# Fitting a minibinder to venom allergen 2

How does a small protein grip a surface where greasy side chains lie among lysines and arginines? Nonpolar groups favor burial, while charges need water or a partner. That is the problem posed by this site on venom allergen 2 from the fire ant Solenopsis invicta. Every structure and binding outcome here is computed, and none comes from an assay.

Our target: DNKELKIIRKDVAECLRTLPKCGNQPDDPLARVDVWHCAMAKRGVYDNPDPAVIKERSMKMCTKIITDPANVENCKKVASRCVDRETQGPKSNRQKAVNIIGCALRAGVAETTVLARKK

Our 94-residue starting binder: DKALLQEFTLKFLEFMDKADDLQDLINKYPKDPDAAKYQKILDDIVDANQDEIVKVLKGPPSNIDDKVADMQAAIDLVQKLVDEYEALAEARAS

Predicted structure:
Amino acid sequence: DNKELKIIRKDVAECLRTLPKCGNQPDDPLARVDVWHCAMAKRGVYDNPDPAVIKERSMKMCTKIITDPANVENCKKVASRCVDRETQGPKSNRQKAVNIIGCALRAGVAETTVLARKK
Amino acid sequence: DKALLQEFTLKFLEFMDKADDLQDLINKYPKDPDAAKYQKILDDIVDANQDEIVKVLKGPPSNIDDKVADMQAAIDLVQKLVDEYEALAEARAS
Repeated sequence: DNKELKIIRKDVAECLRTLPKCGNQPDDPLARVDVWHCAMAKRGVYDNPDPAVIKERSMKMCTKIITDPANVENCKKVASRCVDRETQGPKSNRQKAVNIIGCALRAGVAETTVLARKK
Repeated sequence: DKALLQEFTLKFLEFMDKADDLQDLINKYPKDPDAAKYQKILDDIVDANQDEIVKVLKGPPSNIDDKVADMQAAIDLVQKLVDEYEALAEARAS
């Protein structure tokens, strides 16, 4: 069924409607780091700041919101790499989460989620 | 205009939800004689609109307001198909 896909689309839409528009943001709404951070935070991905937990939850989200098996595997690889890269050092937990999302968006994962559907 | 791109994106997300509604309905009545027909129509509509959102977001055209209207028409079309298939399939299943 398409329950998880409907949830992520609803979260993205709500975040897009409620977050402030700032002049330095990309024109493409689906390229906005703040929108995706807001949506993933609603799913509890960053509630526990332990990088291993963030990685596990991020990879689980890949299986929930992407339907093509190759895109699921790519999403998992990107999530693992982005968590490992962006959780190093003394940055705040919020900044780390934002940076993880930025890393994933640069890798192009967002398009595979909003375009997904289950037959 | 960022506001129009946002409206277009929100309409696309609504369209995908409506497409999922029709898909769920087809999956609920998979043995209906029209199931394959509605599946083909849905797949064609989704493929066309997914191609369009990619184009619009990567290179926003001057006529984004027309694209918003087109997305609304696609939403309305899928809703009509949901209503049609639900009525046919439920009657046949009873």

Each candidate makes swaps in the best design so far and is compared with it. Swapped residues always belong to the binder, and the partners they touch belong to the target.

## 1. Q6T

We begin on the binder's first helix, where Q6 rests against target L16 and K21. With Q6T, predicted engagement likely remains steady. Threonine keeps both contacts, so glutamine's length seems unnecessary. We keep the starting design.

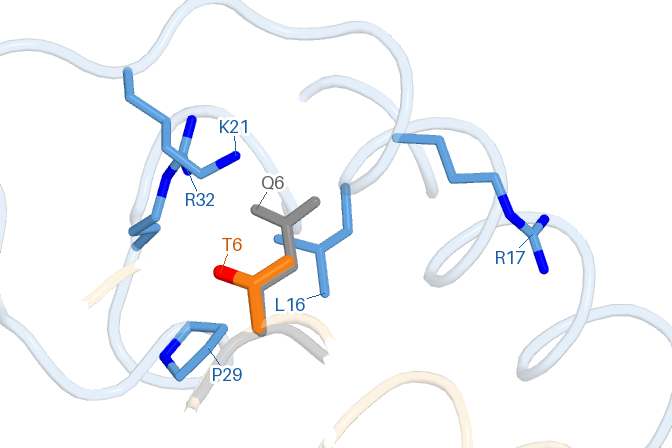
Q6T near target L16, K21 and P29, with the old side chain gray, the new one orange and target residues blue. In every panel, a dashed line is a polar contact in that particular model; the text counts only contacts that most of the models share.

## 2. K2R, L10I

Binder K2 touches D27 and hydrogen-bonds to G23's backbone, while L10 covers A13, L16 and R17. If both swaps were made, predicted binding would probably be untouched. Arginine adds backbone bonds and a D27 salt bridge, and isoleucine covers the same patch. Competition from water may cancel the extra bonds' value.

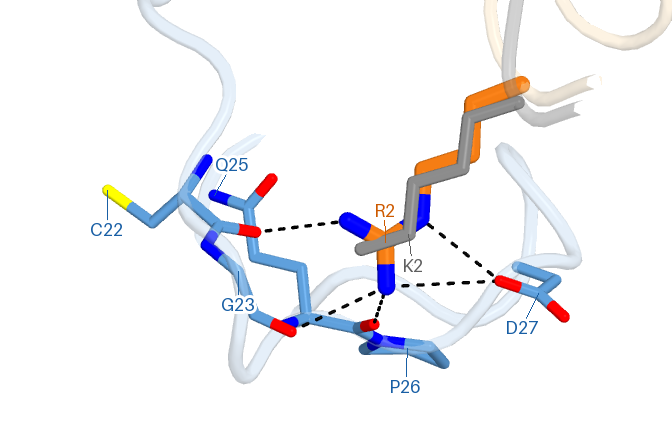
K2R beside target C22, G23, Q25 and D27.

## 3. Q6Y, L57R

Binder Q6 meets L16 and K21, and L57, on the second helix, meets D28 and L30. The computed call: probably worse. Tyrosine hydrogen-bonds to R32 and arginine pairs with D28 and E111, but binder D17 loses its salt bridge to R9. Perhaps the larger residues unsettle the fit.

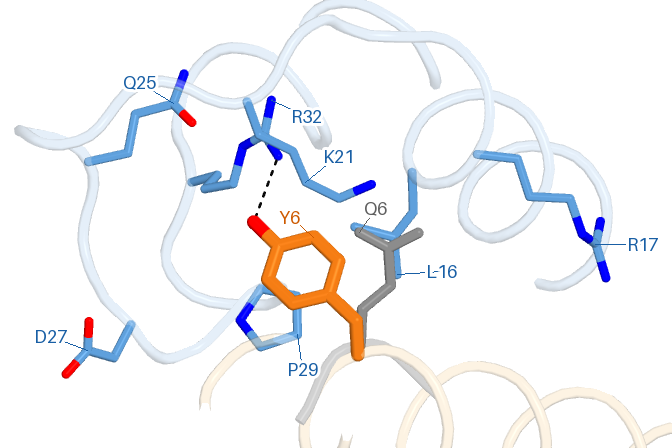
Q6Y among target L16, K21, P29 and R32.

## 4. L42W, K58N

On the second helix, L42 grazes R117 and K58 pairs with E111. Modelled binding after these swaps deteriorates. Tryptophan finds K118, while asparagine holds nothing steadily. The lost salt bridge could be responsible, as could the added bulk.

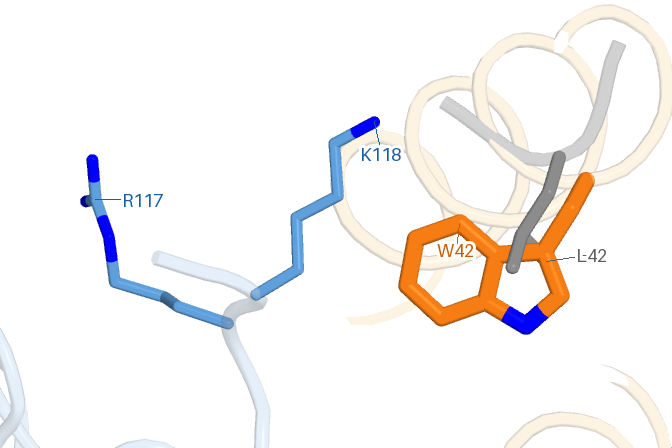
L42W beside target R117 and K118.

## 5. N27D, Q39A, D43E, L77K

Binder D43 pairs with R117 and K119, Q39 brushes both, and N27 brushes K119. L77, on the third helix, has no steady target partner. With these swaps, the binder is expected to bind far worse. D27 pairs with K118, E43 keeps only K119, and A39 and K77 hold nothing. Lysine at 77 might disturb the binder's own packing, but we cannot separate the causes.

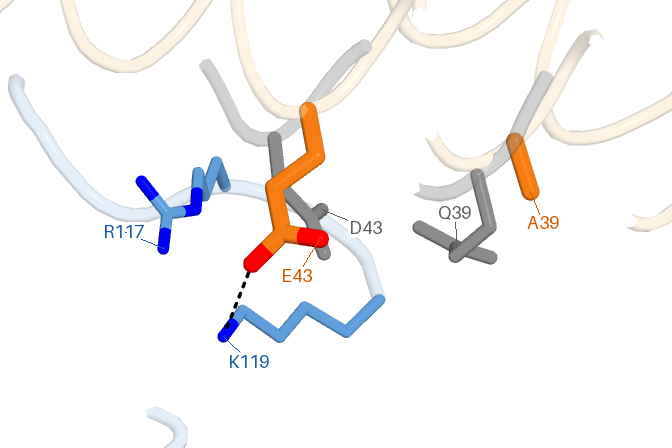
D43E and Q39A near target R117 and K119.

## 6. V54L

On the second helix, V54 only just reaches L115. What V54L produces is tighter predicted binding. Leucine settles against V114 and L115, and binder F12 and Q50 also gain contact with V114. A longer side chain plausibly closes a gap over this nonpolar patch. We carry V54L forward.

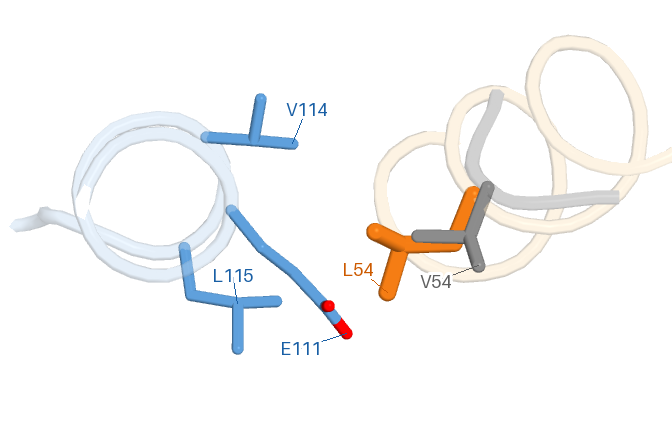
V54L beside target E111, V114 and L115.

## 7. K2R, T9V, L10I, D17N

Along the first helix, K2 pairs with D27, T9 touches P29 and L30, L10 covers A13, L16 and R17, and D17 pairs with R9. This variant's modelled engagement likely intensifies slightly, and we keep all four swaps.

R2 adds a bond to Q25's backbone, V9 and I10 retain their partners, and N17 hydrogen-bonds to R9 and K6's backbone. Since K2R with L10I made little difference earlier, valine's nonpolar fit or asparagine's bonding may supply the gain.

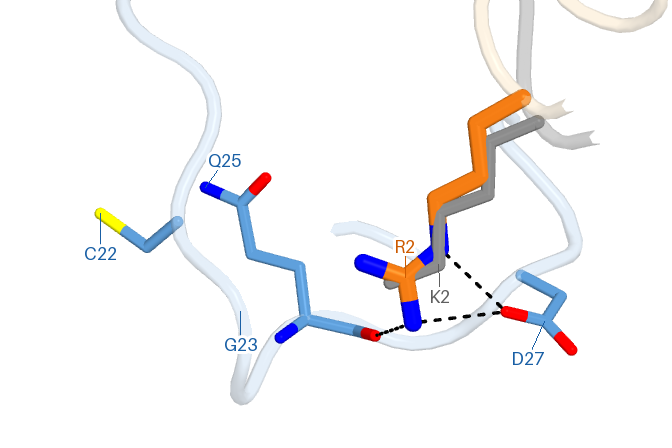
K2R near target G23, Q25 and D27.

## 8. R2K, N63D, D70E, V78I

Binder R2 holds Q25 and D27, whereas loop residue N63 and third-helix D70 and V78 lack steady target contacts. Were these swaps made, computed binding would probably stay level. Lysine merely skims the target loop and the others remain unengaged, suggesting that arginine's bonds are dispensable.

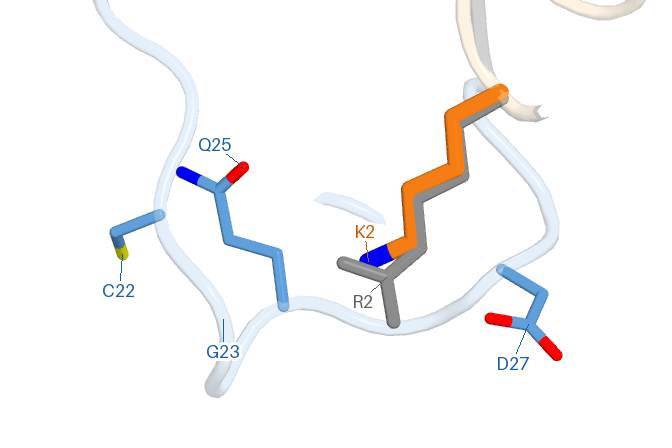
R2K beside target C22, G23, Q25 and D27.

## 9. L13D, M16F, Q39A, D43E

Binder L13 nestles among R9, V12, A13 and V114, and M16 lies against R9 and R117. Q39 grazes R117, and D43 pairs with it. The predicted call: far worse. No reliable bound arrangement emerges, so we cannot read new contacts. Burying aspartate's charge in leucine's place is a reasonable suspect, though it is never tested alone.

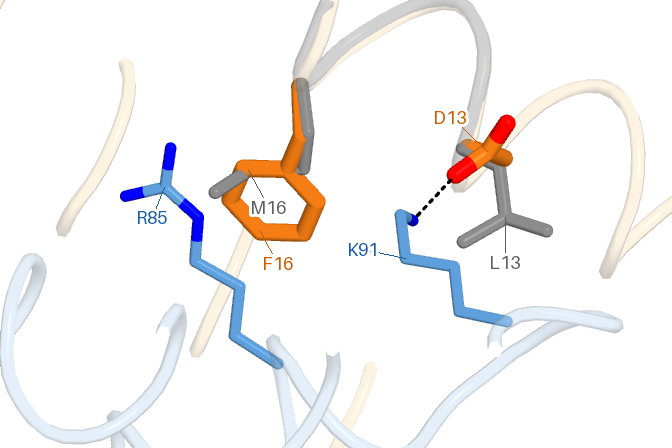
L13D and M16F near target R85 and K91, with the old binder laid onto the new pose.

## 10. Q6T, I53F

Binder Q6 now hydrogen-bonds to L16's backbone, and second-helix I53 touches L115. Predicted binding after these swaps remains comparable. Threonine touches L16 without that bond, and phenylalanine reaches L30 and V114, while binder L13 loses V114. Gains and losses may balance, and neither swap is retained here.

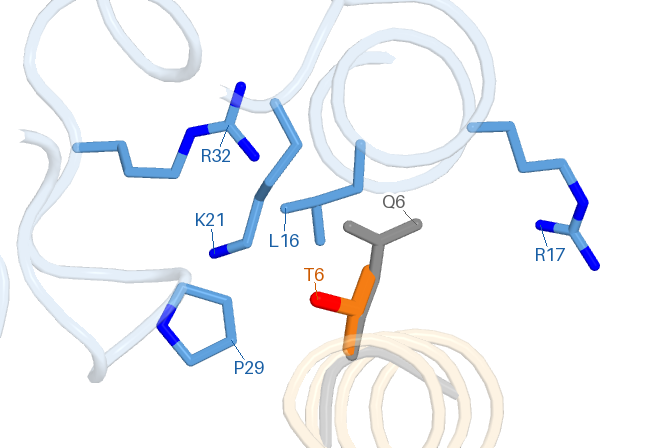
Q6T near target L16, R17 and K21.

## 11. Q6T, P60I

Binder Q6 again starts bonded to L16, while P60 sits in a loop without a steady target partner. With both swaps, the binder is expected to bind about equally well. Threonine stays against L16 and isoleucine finds no partner, suggesting that glutamine's hydrogen bond matters little.

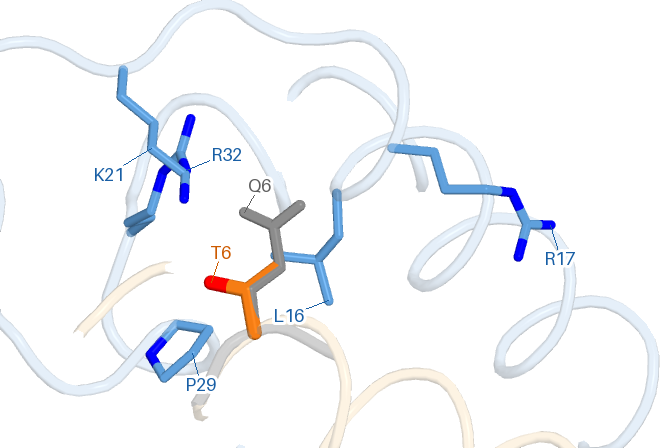
Q6T among target L16, P29 and R32.

## 12. R2K, I10L, N17D, Q50R

Binder R2 holds Q25 and D27, I10 covers the L16 patch, N17 bonds to K6 and R9, and Q50 bonds to L115's backbone. What these swaps produce is far weaker predicted binding.

The contacts don't explain it: K2 keeps D27, L10 keeps its patch, D17 pairs with R9 and K10, and R50 retains the backbone bond while touching A116. Three swaps merely undo parts of a slight gain, so suspicion falls on Q50R, which puts positive charge near the target's basic tail.

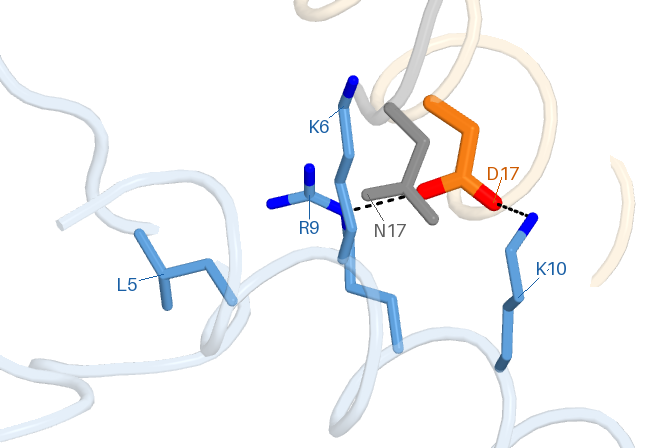
N17D beside target K6, R9 and K10.

## 13. D43E

Binder D43 forms a salt bridge with R117. With D43E alone, modelled engagement likely holds steady. Glutamate scarcely reaches R117, so that bridge seems expendable, and this swap by itself is unlikely to explain candidates 5 and 9.

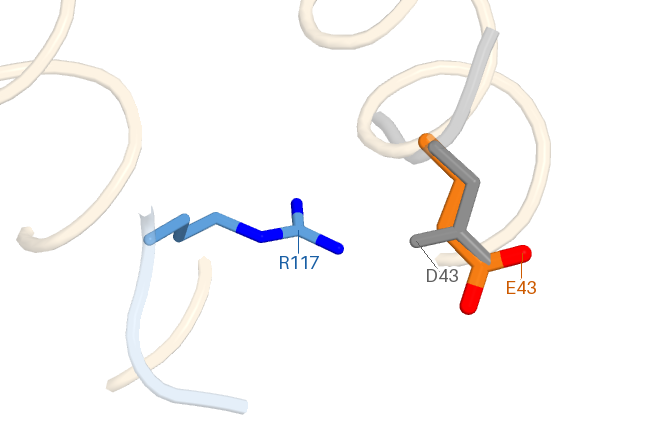
D43E beside target R117.

## 14. F12D, D21W

On the first helix, F12 leans on L115 and D21 pairs with K6. If both were swapped, predicted binding would be compromised. D12 gains a salt bridge to R117, but W21 hardly meets K6. The new bridge apparently cannot repay the lost nonpolar contact and charge pair.

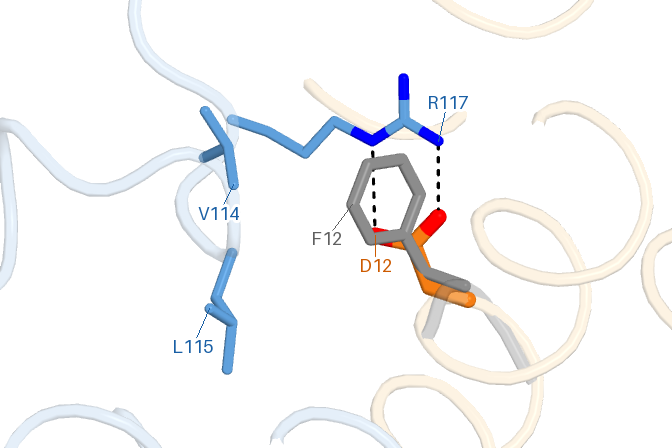
F12D near target V114, L115 and R117.

## 15. L42Y

Binder L42 now rests against R117. The computed call on L42Y: no real difference. Tyrosine only brushes R117 and K118, while binder D20 and D24 pick up K118. The target's tail may simply rearrange at little cost.

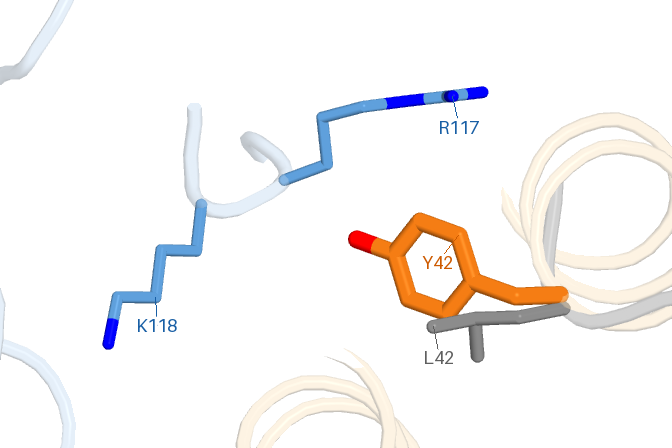
L42Y beside target R117 and K118.

## 16. R2K

Binder R2 bonds to Q25's backbone and pairs with D27. Modelled binding after R2K remains comparable. Lysine preserves the salt bridge, so either positive residue seems adequate. The best design so far keeps arginine.

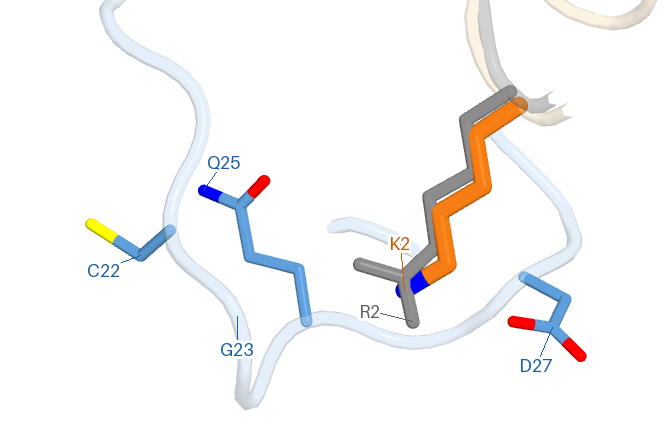
R2K near target G23, Q25 and D27.

## 17. I53F, L54K

Binder I53 touches L115, which L54 now only grazes. With both swaps, the binder is predicted to bind slightly better, and we keep them. F53 spans L30 and V114, while K54 lies against L115, presumably through its hydrocarbon stem. I53F brought no gain alongside Q6T, so the benefit may depend on this pairing.

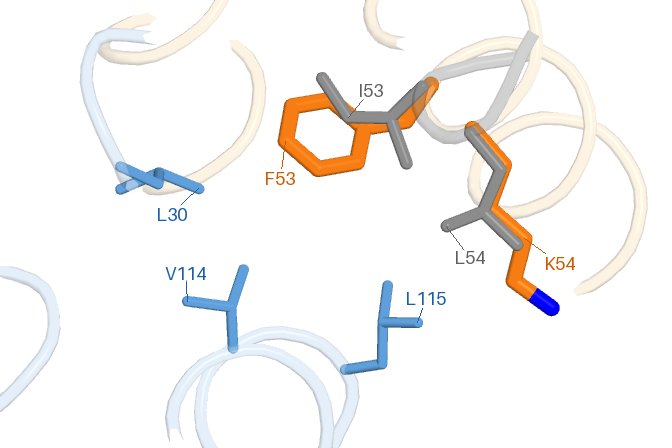
I53F and L54K against target L30, V114 and L115.

## What this target wants

Candidate 17 is the best overall. It carries K2R, T9V, L10I, D17N, I53F and V54K, and its predicted binding is far better than the start's.

Its sequence: DRALLQEFVIKFLEFMNKADDLQDLINKYPKDPDAAKYQKILDDIVDANQDEFKKVLKGPPSNIDDKVADMQAAIDLVQKLVDEYEALAEARAS

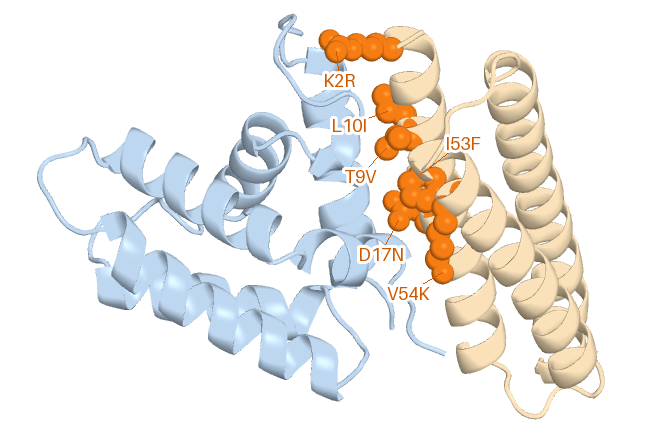
The final complex, with the target pale blue, the binder pale orange and side chains that differ from the start as orange spheres.

The predictions favor a nonpolar center. Binder V9, I10 and L13 cover target P29, L30 and the helix around A13, while binder F12 and F53 cover the V114 and L115 patch. At binder position 54, reach appears useful, whether from leucine or from lysine beside F53.

Around that center, the favored designs offer polar partners. Binder N17, D20, D21 and D24 face target N2, K6 and R9, and binder Q50 bonds to L115's backbone. Position 2 accepts lysine or arginine, 6 accepts glutamine or threonine, and 43 accepts either acid.

The predictions discourage aspartate at binder positions 12 and 13, arginine at 50, and tryptophan at 21 or 42, although each warning comes from combined swaps. They also caution us against collecting salt bridges, since several candidates gain new ones and are still predicted to bind worse.